The target was a TetR family transcriptional regulator, with this sequence: MGHREDLLEGAKRCLLDKGFVRTTARDIVKESGTNLASIGYHYGSKDKLLAEAYVSLVEGLSDDFTPAAGTAGATEPGSLDRFQEVWSNIIDTMQQPDSLWRLSMEIVAMGDQLPTVRDHLAEAQREAGRGIIPLFLGGREEDVPEDDVDTVGQFYNALMTGLICQHVFDPTTAPTAQQLTEGFRRVIAASKP

The starting design was a 63-residue minibinder: NYGFSKKRWRRFLYKRFAFFTSRLLAVLLENADDDDEETKRLIRILEFALEIFDERIREIEKE

Here is the predicted structure of the unmutated complex.
Amino acid sequence: MGHREDLLEGAKRCLLDKGFVRTTARDIVKESGTNLASIGYHYGSKDKLLAEAYVSLVEGLSDDFTPAAGTAGATEPGSLDRFQEVWSNIIDTMQQPDSLWRLSMEIVAMGDQLPTVRDHLAEAQREAGRGIIPLFLGGREEDVPEDDVDTVGQFYNALMTGLICQHVFDPTTAPTAQQLTEGFRRVIAASKP
Amino acid sequence: NYGFSKKRWRRFLYKRFAFFTSRLLAVLLENADDDDEETKRLIRILEFALEIFDERIREIEKE
């Protein structure tokens, strides 16, 4: 295992422990078992290394992805089984201590008072919703109708935010994917046209 | 026709965290004090991260 890989893994651990601002080059060197010169040599700067480490942590959320027993046994797009499968995978990423999802909660809490950025952030939120729809309903992202982005996408975004909040602040009482799905089924069954 | 796949899952994760990163960046840019070196450093890190996210998304779309 080379110094480049050691630096990356050390920086990832530092990010999870201290965040971006409090992590120093010395922290990374100590955690990785390397030296200060290695940061400049392999990554150019601490800032670039921390950016790479952050993106690498996001990549790692997919490493434990286990699809339902291949395409045989895959859930039907749009079904409650697919709803549960997608939420199970999302919720699993929230189980790690100091998960990246906690950072997203802090960002949301900080950003509500800035009218000059409101339109940019609203479009970014719409795109996040557009991206989640194919996980549940199938199809390609580019084929999602704009009406679905503004309704179904926002519905999934609201559930995502709520689940992050529940799992970050009290994981012992946060719903499982099964509980979430049964709740949704009961709401639908109780609804009248 | 379009099952729930690792490629879709990875693309979703990159786009979702790029969204959060872009939101944090926007907040920092609106509130940055010219004398706050810690905030300026964080802005630079997040700008790098957004570039890397864009690259990863483009790589997935080529697959």

The site was mostly helical. The binder's first helix ran from the target's Phe65 and Leu135, past Trp101, to Ile107 and Val117, while its second helix covered Phe20 and the stretch from Asp47 to Glu59. All structures and mutation effects here came from a prediction model and its assessment of the interface, not from measurement. Each mutant was compared with the baseline, the best design so far.

## Mutant 1: S5I, R10T, F53K

The binder's Ser5, in a loop, and Arg10, in helix 1, only grazed the target, while Phe53 in helix 2 rested against the target's Tyr54, Val55 and Val58. This mutant was expected to be a weaker binder. Ile5 stayed peripheral and Thr10 hydrogen-bonded to the target's Ser62, but Lys53 merely brushed Val55. Uncovering that hydrophobic patch may have been the cost, though the mutations were not separated.

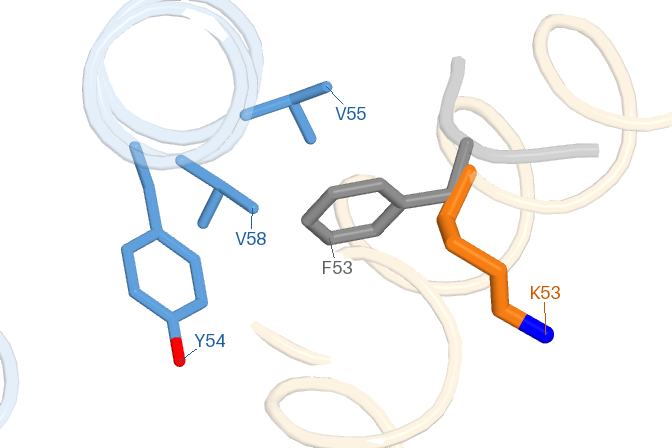
F53K beside the target's Tyr54, Val55 and Val58, with the old side chain gray, the new one orange and target residues blue. These views use one predicted model apiece and draw its polar contacts as dashes; some don't hold up in repeat predictions, and the text doesn't count them.

## Mutant 2: R44E

Arg44, in the binder's second helix, formed a salt bridge with the target's Asp47. Predicted affinity hardly moved when its charge was reversed, and the baseline stayed. Glu44 now sat near a like charge, so the bridge probably contributed little, as is common where water screens charges.

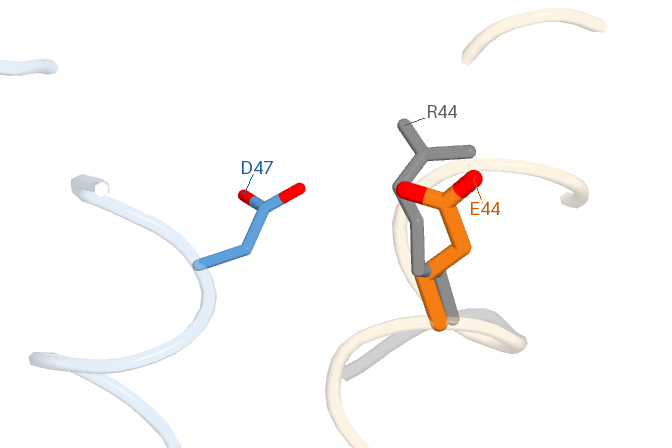
R44E next to the target's Asp47.

## Mutant 3: F4E, F17H, I52V

The binder's Phe4 nestled among target residues including Phe65, Val86 and Leu135. Phe17 met the target's Val58, Leu61, Leu100 and Trp101, and Ile52 met Ala51, Glu52 and Val55. The predicted effect was strongly negative. Glu4 found no lasting contact, His17 lost both leucines while hydrogen-bonding to Ser104, and Val52 lost Ala51. Replacing two hydrophobic rings with polar groups was the likely problem.

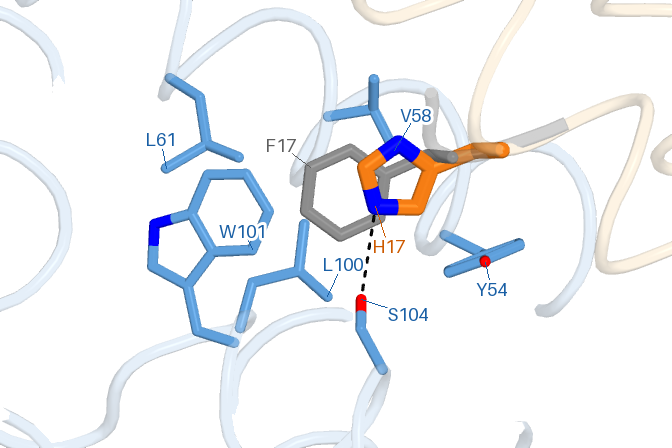
F17H among the target's Val58, Leu61, Leu100, Trp101 and Ser104.

## Mutant 4: E30D, I52T, F53Q

The binder's Glu30, in helix 1, hydrogen-bonded to the target's Thr116 and touched Val117, while Ile52 and Phe53 flanked the target's Val55. Predicted affinity decreased sharply. The shorter Asp30 only skimmed Leu114, and Thr52 and Gln53 each kept Val55 alone. Lost hydrophobic cover, the lost hydrogen bond, or both could have been responsible.

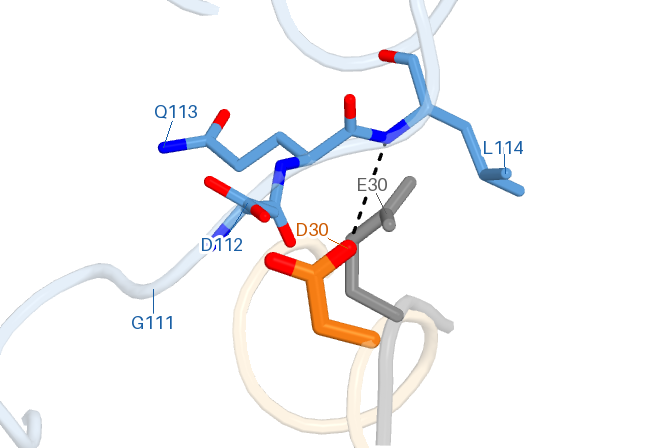
E30D near the target's Gly111 to Leu114, with the old binder laid onto the new pose.

## Mutant 5: L24V

Leu24, in the binder's first helix, leaned on the target's Ile107 and Met110. The mutant was level with the baseline by the score and was not kept. Val24 held Ile107 but no longer reached Met110, suggesting that a smaller hydrophobic residue sufficed.

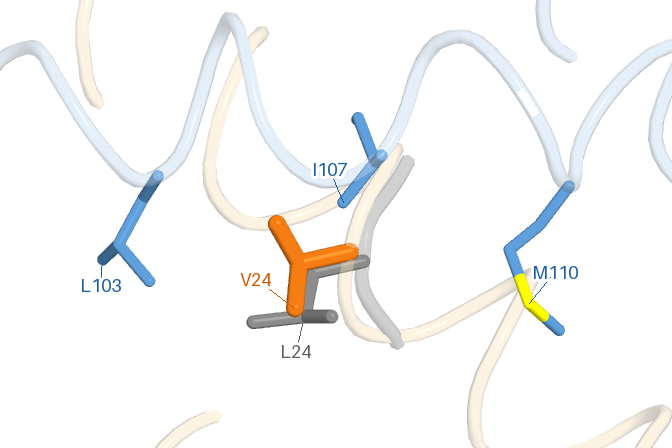
L24V with the target's Leu103, Ile107 and Met110.

## Mutant 6: E38L

The binder's Glu38, early in helix 2, lay against the target's Val21. The mutation was computed to be neutral, leaving the baseline in place. Leu38 touched the same valine, so extra hydrophobicity apparently bought nothing at this edge.

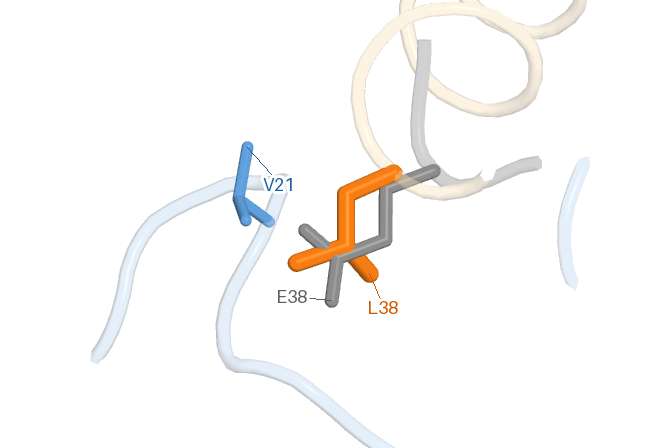
E38L beside the target's Val21.

## Mutant 7: F4Y, L13Y, E38D

The binder's Phe4 sat by the target's Phe65 and Val86, Leu13 in helix 1 touched Leu61 and Ser62, and Glu38 touched Val21. Predicted affinity increased, and this became the baseline. Tyr4 gave up some packing but hydrogen-bonded to the target's Glu85, Tyr13 extended to Phe65 and Trp101, and Asp38 kept Val21. The tyrosines seemed the likelier contributors, since each can pair ring packing with a polar tip, but neither was tested alone.

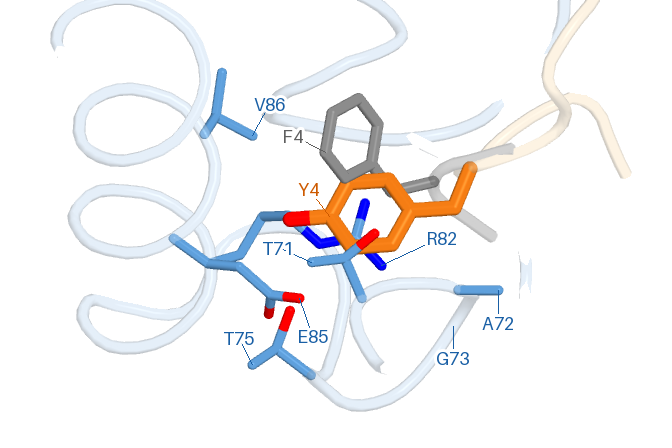
F4Y near the target's Arg82, Glu85 and Val86.

## Mutant 8: F20I

The binder's Phe20, in helix 1, contacted the target's Trp101, Ser104, Val108 and Ile164. With isoleucine there, the design was expected to be a stronger binder, and the mutation was carried forward. Ile20 kept Trp101 and Ser104 and exchanged the others for Leu103. A compact, branched side chain may have fitted this target helix better than a flat ring.

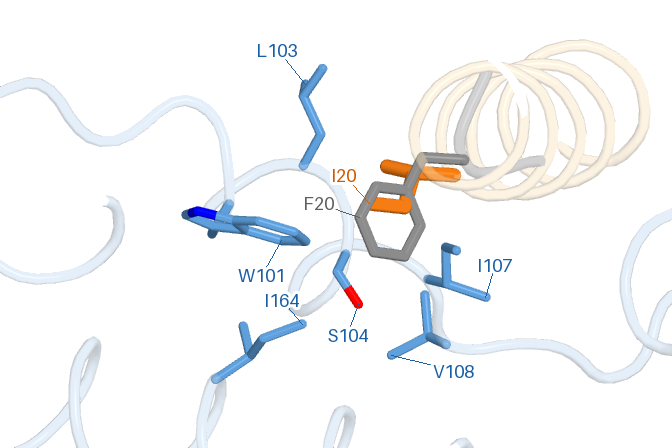
F20I among the target's Trp101, Leu103, Ser104, Val108 and Ile164.

## Mutant 9: A26K

Ala26, in the binder's first helix, sat against the target's Val117. Lysine was computed to be unfavorable. It contacted the target's His120 instead, perhaps because a long, charged side chain could not settle where the methyl group had.

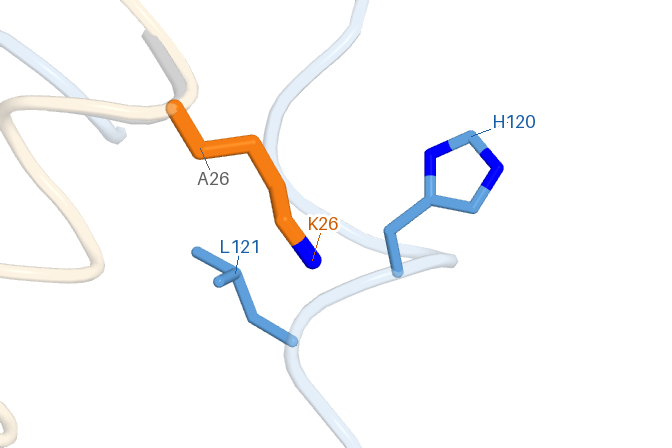
A26K near the target's His120 and Leu121, with the old binder laid onto the new pose.

## Mutant 10: Y13L, R16I, F53Y

The binder's Tyr13 touched the target's Leu61, Ser62 and Trp101. Arg16 also met Trp101 and hydrogen-bonded to Asn157, while Phe53 covered Tyr54, Val55 and Val58. The mutant was far inferior by the score. Leu13 and Ile16 both lost Trp101, and the Asn157 bond vanished, whereas Tyr53 kept its predecessor's partners. Reduced cover of the tryptophan was a plausible cause, though the added hydroxyl at 53 could not be excluded.

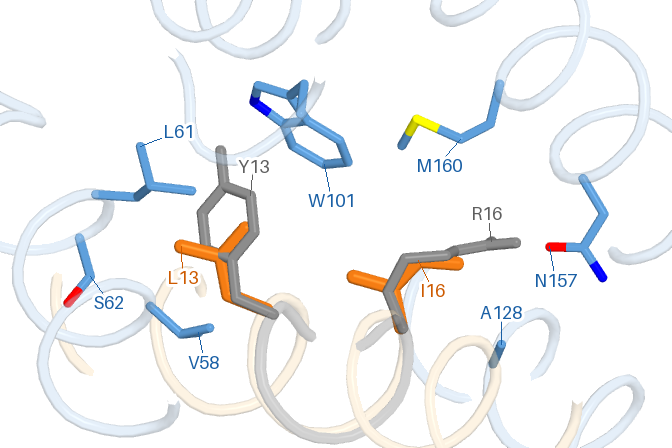
Y13L and R16I with the target's Leu61, Ser62, Trp101, Ala128 and Asn157.

## Mutant 11: W9M, F19Q, R23L

All these positions lay in the binder's first helix. Trp9 contacted the target's Phe65, Val86, Asn89, Ile90 and Leu135; Phe19 met Ala124 and Gln125; and Arg23 met Ile107 and Leu121. The predicted effect was positive, making this the new baseline. Met9 retained Phe65, Ile90 and Leu135, Gln19 retained Ala124, and Leu23 added His120 and Ala124. Leucine probably suited those largely nonpolar surroundings better than arginine, although flexible methionine may also have helped.

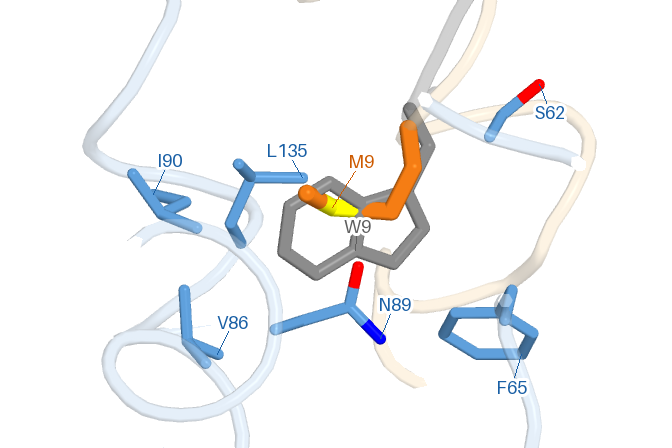
W9M among the target's Phe65, Val86, Asn89, Ile90 and Leu135.

## Mutant 12: Y2F, R11Y, F17W

The binder's Tyr2, in the opening loop, made only glancing contacts. Arg11 formed a salt bridge with the target's Glu141, and Phe17 occupied the pocket by Leu100 and Trp101. Predicted affinity was essentially unchanged, and the mutations were dropped. Phe2 stayed marginal, Tyr11 lost the bridge, and Trp17 kept its pocket contacts while adding Ser104. The pocket seemed to accept a larger ring, unless opposing effects cancelled.

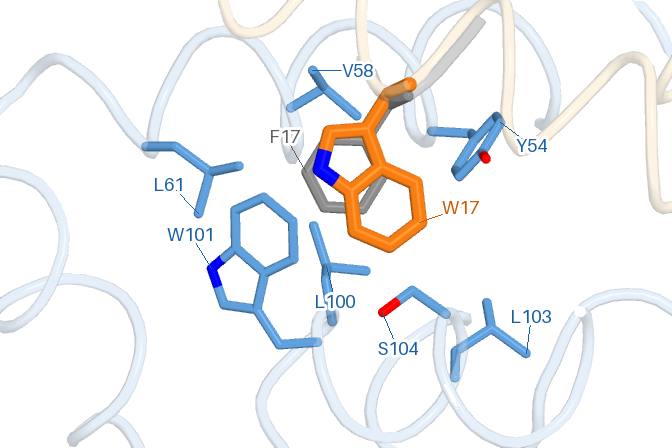
F17W among the target's Val58, Leu61, Leu100, Trp101 and Ser104.

## Mutant 13: L46A

Leu46, in the binder's second helix, just brushed the target's Phe20. The predicted effect was negligible, so the baseline stood. Ala46 made no consistent contact, but there had probably been little to lose.

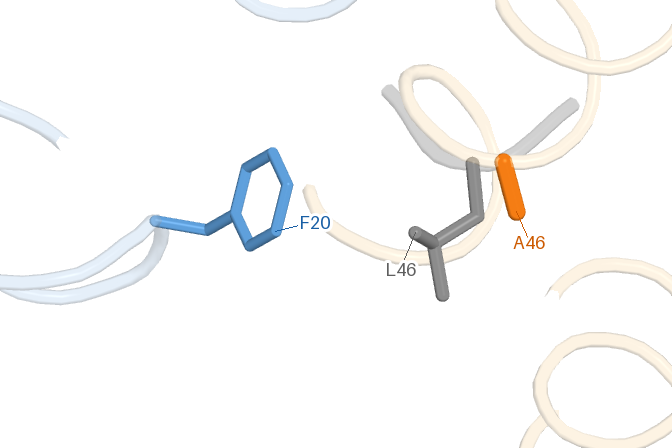
L46A near the target's Phe20.

## Mutant 14: F12Y, A26P, E30D

In helix 1, the binder's Phe12 pressed against the target's Ile90, Ile132 and Leu135. Ala26 lightly touched Val117 and His120, and Glu30 met Leu114 and hydrogen-bonded to Thr116. Together the mutations were computed to be unfavorable. Tyr12 traded Ile90 for Met160, Pro26 rested on Val117, and Asp30 lost the hydrogen bond. A hydroxyl in a greasy pocket, a helix-distorting proline or the shorter acid could each have hurt.

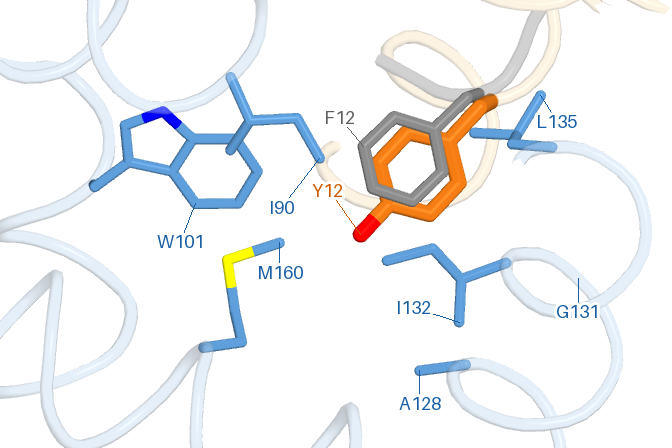
F12Y with the target's Ile90, Ile132, Leu135 and Met160.

## Mutant 15: R16S

The binder's Arg16 lay against the target's Trp101 and Ala128. The mutant was expected to bind about as well as the baseline and was not adopted. Ser16 still touched Trp101, so the arginine itself seemed dispensable here, and its removal alone was unlikely to explain mutant 10.

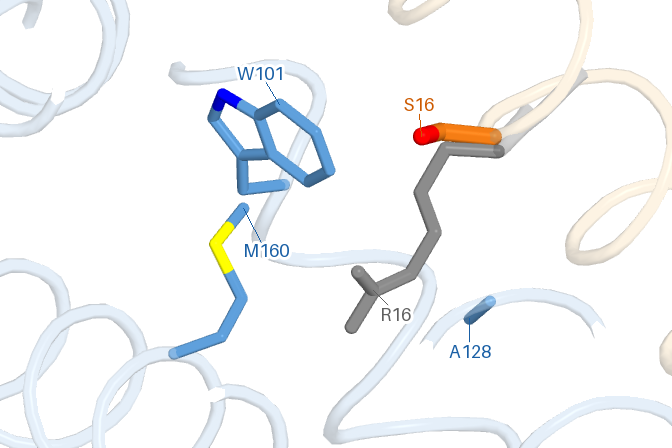
R16S with the target's Trp101, Ala128 and Met160.

## What the predictions favored

The best design was mutant 11, carrying F4Y, W9M, L13Y, F19Q, F20I, R23L and E38D. It had a confidently modelled interface and was expected to be a far stronger binder than the start.

Its sequence was: NYGYSKKRMRRFYYKRFAQITSLLLAVLLENADDDDEDTKRLIRILEFALEIFDERIREIEKE

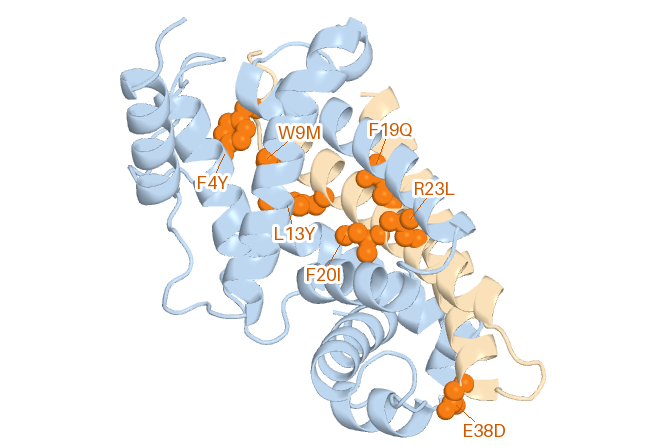
The final complex, with the target pale blue, the binder pale orange and side chains that differ from the start as orange spheres.

The predictions favored a mostly hydrophobic face along the binder's first helix. Met9 and Phe12 covered the target's Ile90 and Leu135, aromatic residues at 13 and 17 met Leu61 and Trp101, and aliphatic Ile20 and Leu23 met Ile107. Only isoleucine at 20 was shown to help on its own. At the ends, the preferred design had an aromatic residue at binder position 4, a small one at 26, and glutamate at 30 reaching the target's Thr116. On helix 2, it kept Ile52 and Phe53 over the target's Val55.

Lysine at binder position 26 was disfavored by itself. Charged or polar replacements at 4, 17, 52 and 53, proline at 26, tyrosine at 12 and aspartate at 30 also looked worth avoiding, though they were tried only in combinations. Positions 16, 24, 38, 44 and 46 each tolerated a substitution, suggesting that this target rewarded well-fitted hydrophobic packing more than individual salt bridges.